Here is our target, a DUF3310 domain-containing protein from Hyphomicrobiales: MSNLRRDLMFQVFLHVNRELTDFQRAMLKKIVGPDATPETIRDAVVRIGQQIKLLSDAGWKPNREPGDQVLKPNHYDRLPMEPTYFLVESGGYHWCIENAFKYLCRFPWKNGIEDLGKSSRNLLMYQAYVAGDPSWSR

And here is the starting binder, a nanobody: EVQLVESGGGLVQAGESLRLSCAASGSLSGVLYMGWYRQPPGKQREGVAAILSDGALLYAESVKGRFAISKANAKNTVYLQMNSLRPEDTAVYYCKVQTRSARYWGQGTQVTVSS

Co-folded model of the target and the binder:
Amino acid sequence: MSNLRRDLMFQVFLHVNRELTDFQRAMLKKIVGPDATPETIRDAVVRIGQQIKLLSDAGWKPNREPGDQVLKPNHYDRLPMEPTYFLVESGGYHWCIENAFKYLCRFPWKNGIEDLGKSSRNLLMYQAYVAGDPSWSR
Amino acid sequence: EVQLVESGGGLVQAGESLRLSCAASGSLSGVLYMGWYRQPPGKQREGVAAILSDGALLYAESVKGRFAISKANAKNTVYLQMNSLRPEDTAVYYCKVQTRSARYWGQGTQVTVSS
Repeated sequence: MSNLRRDLMFQVFLHVNRELTDFQRAMLKKIVGPDATPETIRDAVVRIGQQIKLLSDAGWKPNREPGDQVLKPNHYDRLPMEPTYFLVESGGYHWCIENAFKYLCRFPWKNGIEDLGKSSRNLLMYQAYVAGDPSWSR
Repeated sequence: EVQLVESGGGLVQAGESLRLSCAASGSLSGVLYMGWYRQPPGKQREGVAAILSDGALLYAESVKGRFAISKANAKNTVYLQMNSLRPEDTAVYYCKVQTRSARYWGQGTQVTVSS
């Protein structure tokens, strides 16, 4: 049986947040879904790297609205159920998984490829943590 | 602000049914979903069922086919019909309302299922 504590909240998160792309949904399932394992997380790192290369080669840019980014950040306006809310209500995720989740959710509307890189770095840190590497947080 | 009043908990035998009610009052604008969570003895709180603002119904795998969530829109009341109850369903059940900006919890109602 998968992680029942998180199952309902993840179903709600995916359902409410209709603007998540197929790539985002696939990666989120690999890192926090009921069937997530160290193996699926390793696959997510590979897939994120492939996506970075694809988007970079295409000259892709995130769709950010101009304006006052300090007073009215709008990157979460597209996701009615905020990533931070999901993570807090579900609980039990390692800090690196939580960061990777947030960056995956926001990259199309904030920092684009940079956010994908940050997501991948956090998943690599998590892999080092699971492997017992004492330098994992560096 | 939202106020939630739960009722319907109690002690029942395995295989019996209970119906929980949650009356919501106050400002209900921007609701994403309403639902039920439970906290079994000595365990973390877990989601049971949700009814989303678009009418979608979602269930934890452990209760699918046995529990049914519904809403009476005129009363802003959410129900949880719990059928074929098992001792493993013993928990404090909490009603929840999630809006875009806030979350609200009821005080909880005890459900105890004896064998």

The site combined a helical stretch of the target from Arg5 to Val16, the helical residues Tyr85 and Glu89, and the loop residues Arg18, Pro80 and Met81. I number each chain sequentially, without an antibody scheme. Every structure and binding effect here was predicted by computer, not measured at the bench.

## Variant 1

We begin with Leu58 to Ile and Arg100 to Phe. The binder's Leu58, in CDR2, lay against the target's Gln11 and Val12, while Arg100, in CDR3, touched the target's Pro80. Here's my read on the prediction: probably a loss in affinity. No reliable pose emerged, so I couldn't blame either substitution.

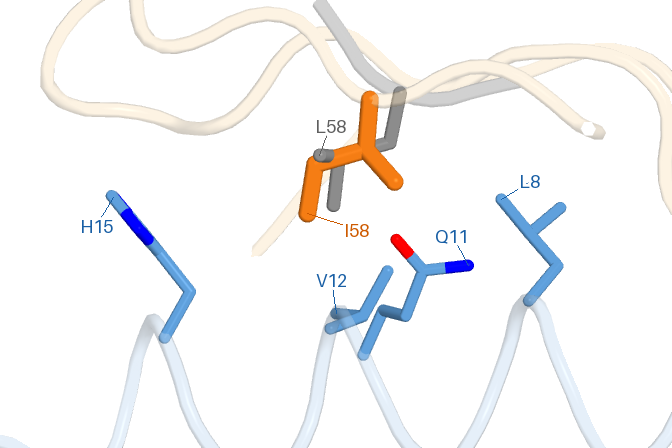
Leu58 to Ile, with the old side chain gray, the new one orange, and the target's Leu8, Gln11, Val12 and His15 blue. These views use one predicted model apiece and draw its polar contacts as dashes; the description keeps to bonds found in a majority of the models.

## Variant 2

Next came Leu52 to Tyr and Leu58 to Phe. Leu52, also in CDR2, rested on the target's His15 and Val16, beside Leu58's contacts. In silico, the pair lowered affinity. The binder's placement was uncertain; perhaps two rings were too bulky against this helix.

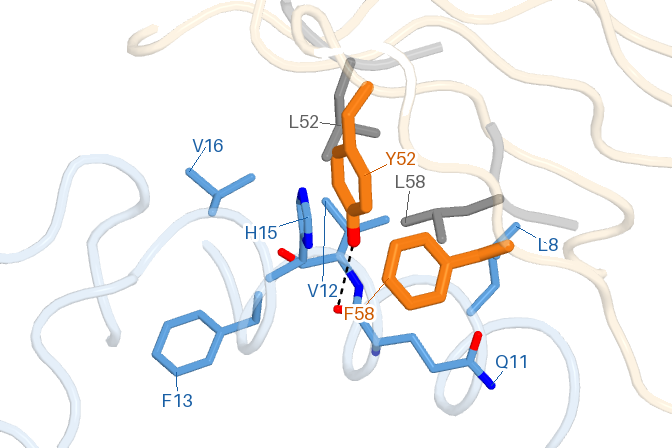
Leu52 to Tyr and Leu58 to Phe, near the target's Gln11, Val12, His15 and Val16.

## Variant 3

This variant combined Leu52 to Asn with Gln98 to Leu. Leu52 covered the target's His15 and Val16, and Gln98, in CDR3, packed against and hydrogen-bonded to the target's Tyr85. Were the binder to take on both, the predicted result would be a loss of binding. No dependable pose formed. Asparagine may have been too polar, or the hydrogen bond may have been missed.

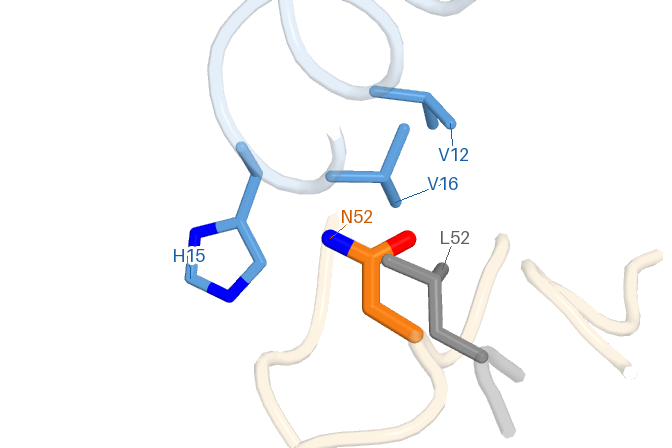
Leu52 to Asn, beside the target's Val12, His15 and Val16.

## Variant 4

Then came Leu52 to Met and Arg100 to Phe, changing residues that touched the target's His15 and Val16, and Pro80, respectively. With these introduced, we saw much tighter predicted binding, and this became the running best.

Met52 lay against Val12 and His15, while Phe100 found no lasting partner. The binder's Glu46 and Glu61 gained contacts with the target's Arg5 and Asp7, although its Leu32 loosened from Pro80 and its Ala56 left His15. Flexible methionine may have let the binder settle differently, but neither substitution was tested alone.

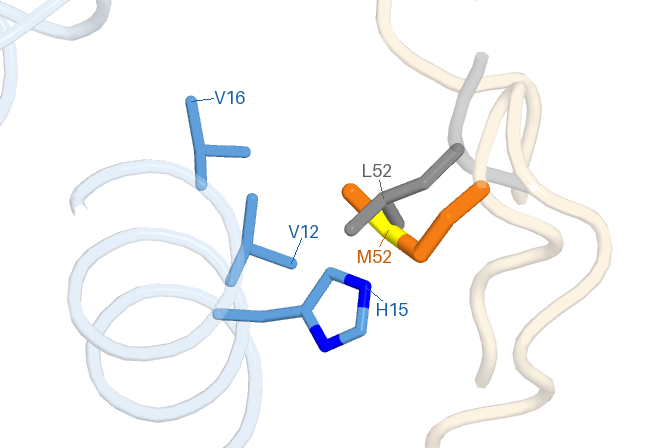
Leu52 to Met, with the target's Val12, His15 and Val16.

## Variant 5

Tyr33 to Gly removed a CDR1 ring that sat on the target's Val12. My read of the model: probably weaker affinity. Gly33 held no contact, and the binder's Asp54 stopped packing against His15. The ring likely filled space and steadied the neighboring interface.

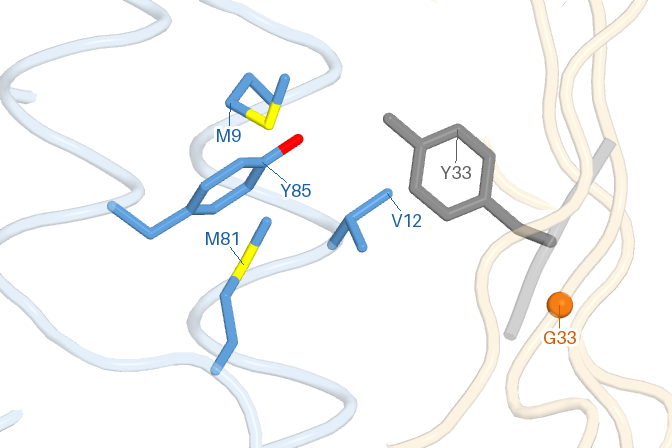
Tyr33 to Gly, near the target's Met9, Val12, Met81 and Tyr85.

## Variant 6

Arg103 to Asp reversed a CDR3 charge that formed a salt bridge with the target's Glu89. In silico, this raised affinity, and we carried it forward. Asp103 packed against the target's Tyr85 and hydrogen-bonded to it. Those contacts apparently outweighed both the lost bridge and the like charge of nearby Glu89.

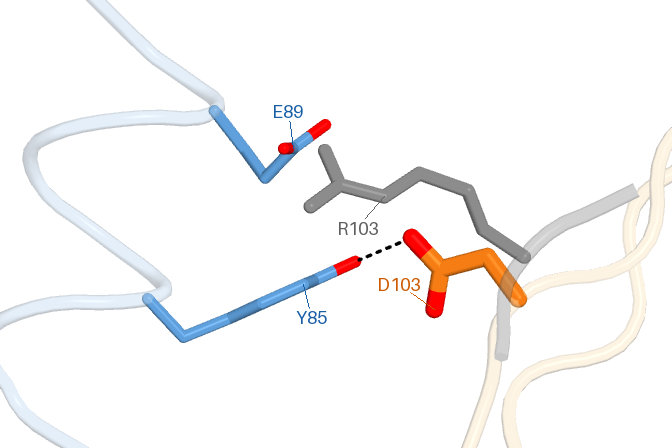
Arg103 to Asp, beside the target's Tyr85 and Glu89.

## Variant 7

Now consider Asp54 to Ser with Gln98 to Lys. Asp54, in CDR2, packed against and hydrogen-bonded to the target's His15 and formed a salt bridge with Arg18; Gln98 engaged Tyr85. The predicted result was a large loss of binding, without a trustworthy pose. Serine could not keep that salt bridge, one plausible cause.

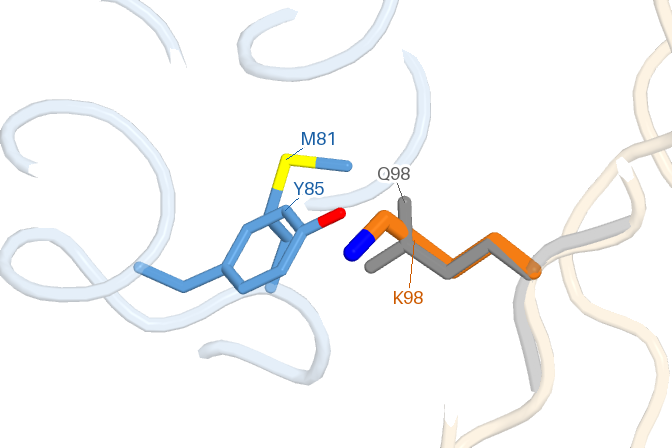
Gln98 to Lys, laid onto the earlier design's pose, with the target's Met81 and Tyr85.

## Variant 8

Here Leu32 to Met accompanied Gln98 to Lys. Leu32, in CDR1, only grazed the target's Val16 and Pro80, while Gln98 hydrogen-bonded to Tyr85. We saw tighter predicted binding, giving a new running best.

Met32 nestled against Val16, Pro80 and Met81. Lys98 gave up the hydrogen bond but lay along Met81 and Tyr85. Both longer chains probably covered this hydrophobic patch better. Since Lys98 was tolerated here, Ser54 became the likelier problem in variant 7.

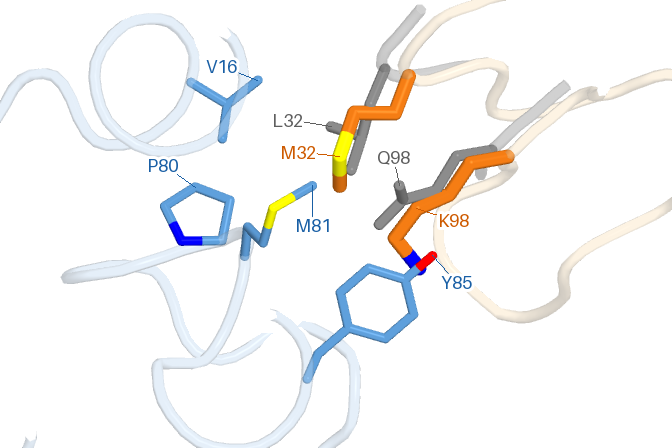
Leu32 to Met and Gln98 to Lys, with the target's Val16, Pro80, Met81 and Tyr85.

## Variant 9

Met52 to Leu came with Leu58 to Ile. Met52 touched the target's Val12 and His15, and Leu58 now touched those two and Gln11. My read of the prediction: probably a large drop in affinity.

Leu52 returned to His15 and Val16, and Ile58 added Leu8. Elsewhere, the binder's Tyr33 and Ala56 gained contacts, while its Ala50 lost Leu8 and its Lys98 lost Met81. The contacts alone didn't explain so steep a fall.

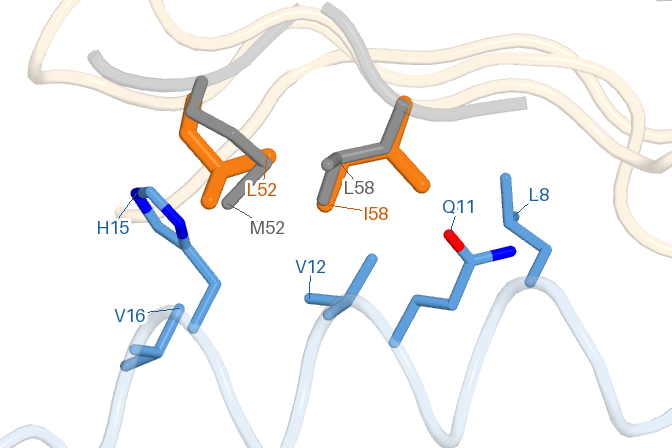
Met52 to Leu and Leu58 to Ile, against the target's Leu8, Gln11, Val12, His15 and Val16.

## Variant 10

Next were Leu58 to Gln and Phe100 to Ala. Leu58 covered the target's Gln11, Val12 and His15; Phe100 had no regular partner. In silico, affinity fell sharply, and no convincing pose remained. I suspected the polar amide beside Val12, though Ala100 could have contributed.

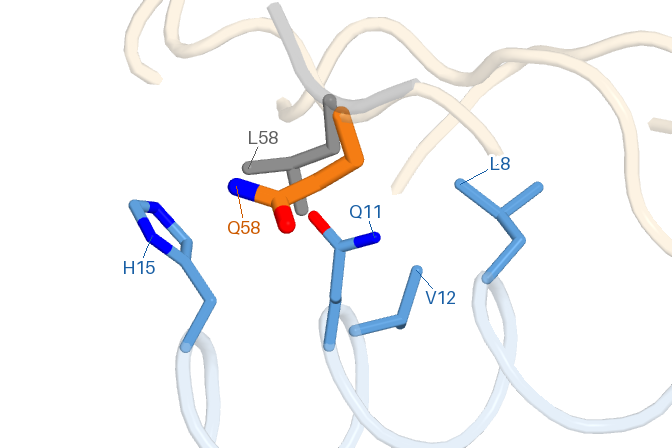
Leu58 to Gln, laid onto the earlier design's pose, near the target's Leu8, Gln11, Val12 and His15.

## Variant 11

Phe100 to Leu and Asp103 to Ile changed one residue without a lasting contact and another bonded to the target's Tyr85. The modelled result was a loss of binding. Leu100 stayed unengaged, and Ile103 touched Tyr85 but could not hydrogen-bond, which may have mattered. The binder's Met32 also lost Pro80, and its Lys98 lost Met81.

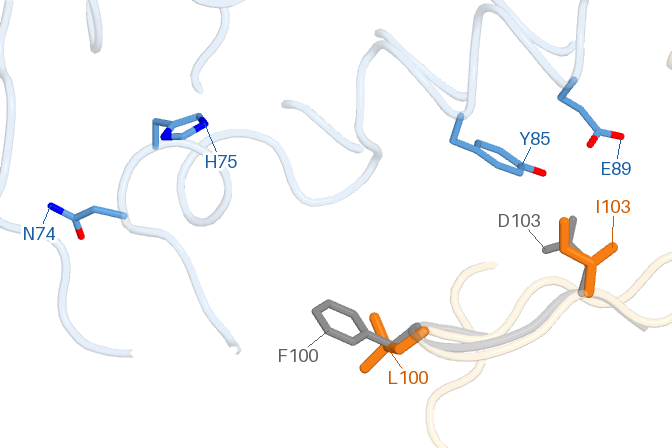
Phe100 to Leu and Asp103 to Ile, with the target's Asn74, His75, Tyr85 and Glu89.

## Variant 12

Leu58 to Glu changed just the residue lying across the target's Gln11, Val12 and His15. We saw far looser predicted binding and no settled pose. This isolated position 58, where burying a charge against the helix was probably costly.

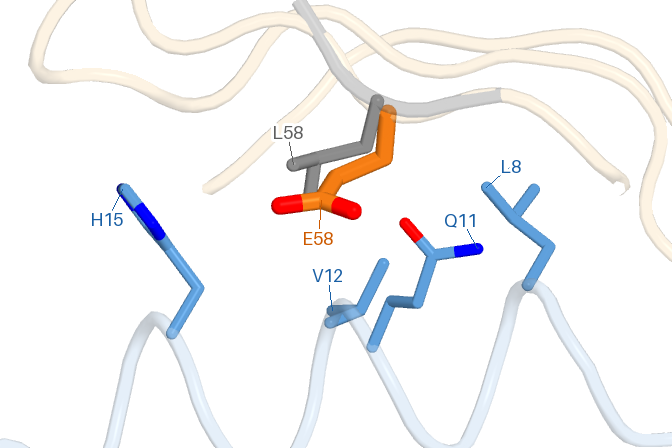
Leu58 to Glu, laid onto the earlier design's pose, by the target's Leu8, Gln11, Val12 and His15.

## Variant 13

Then came Ala50 to Glu and Asp103 to Pro. Ala50, in CDR2, touched the target's Leu8, and Asp103 held Tyr85. My read of the model: probably a major loss in affinity.

Glu50 pressed against Leu8 and Val12, while Pro103 only brushed Tyr85. The binder's Glu46 lost Arg5, and its Lys98 lost Met81. A charge among hydrophobic residues and a missing hydrogen bond were both plausible causes.

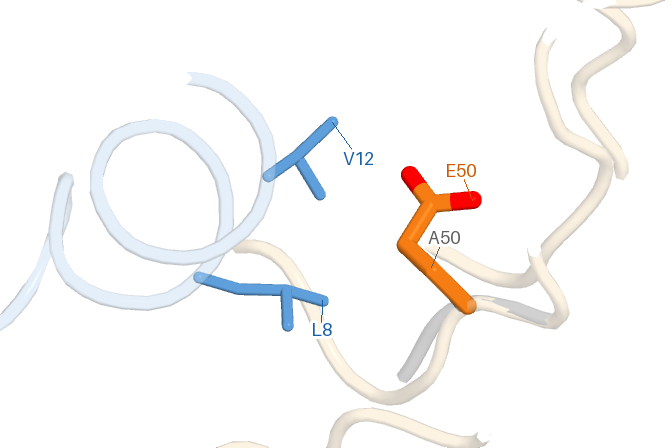
Ala50 to Glu, beside the target's Leu8 and Val12.

## Variant 14

Leu58 to Asn was paired with Lys96 to Asn. Leu58 covered the target's Gln11, Val12 and His15, while Lys96, in CDR3, hydrogen-bonded to Tyr85 and formed a salt bridge with Glu89. In silico, the pair greatly lowered affinity, leaving the pose unresolved. Losing either the hydrophobic packing or the charge pair could have been responsible.

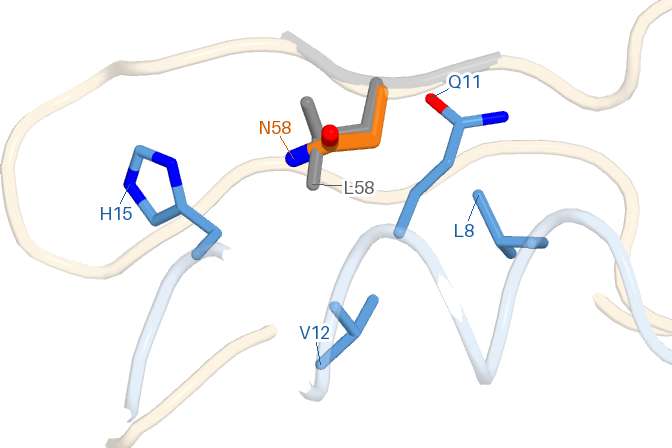
Leu58 to Asn, laid onto the earlier design's pose, with the target's Leu8, Gln11, Val12 and His15.

## Variant 15

Ala50 to Gly removed a methyl group resting on the target's Leu8, and Phe100 to Tyr added a hydroxyl to an unengaged ring. The predicted result was a large loss of binding, with no reliable pose. Glycine may have left a gap or loosened the backbone, but I couldn't separate the two effects.

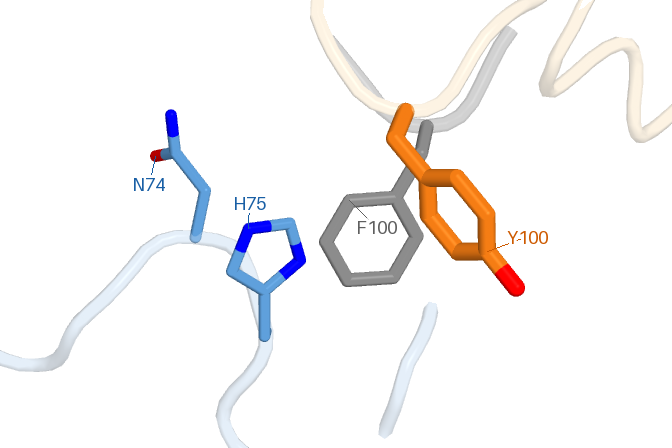
Phe100 to Tyr, laid onto the earlier design's pose, near the target's Asn74 and His75.

## What the predictions favored

The overall best was variant 8: EVQLVESGGGLVQAGESLRLSCAASGSLSGVMYMGWYRQPPGKQREGVAAIMSDGALLYAESVKGRFAISKANAKNTVYLQMNSLRPEDTAVYYCKVKTFSADYWGQGTQVTVSS

It carried Leu32 to Met, Leu52 to Met, Gln98 to Lys, Arg100 to Phe and Arg103 to Asp. Its interface was confidently modelled, and its predicted binding far exceeded the starting design's.

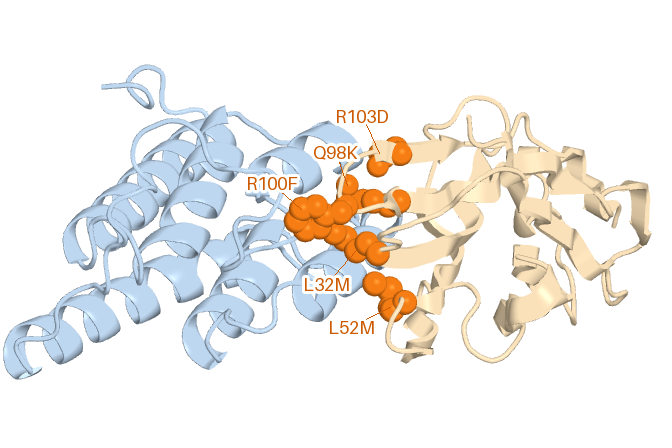
The final complex, with the target pale blue, the binder pale orange, and side chains that differ from the start as orange spheres.

So what did this target want? Along its Leu8 to Val16 stretch, the predictions favored hydrophobic cover from the binder's Tyr33, Ala50, Met52 and Leu58, with Asp54 meeting the target's His15 and Arg18. The binder's framework added support through Tyr37, Gln44, Glu46 and Glu61.

Around the target's Pro80, Met81 and Tyr85, they favored long, flexible side chains at binder positions 32 and 98. Asp103 and Lys96 supplied hydrogen bonds to Tyr85, with Lys96 also pairing with the target's Glu89. Phe100 stayed, though its role was unexplained.

The clearest things to avoid were glycine at 33 and a negative charge at 58, each tested alone. Paired substitutions also argued, less directly, against any other replacement tried for Leu58, polar or aromatic residues at 52, replacing Ala50, and giving up the polar contacts at 54, 96 or 103.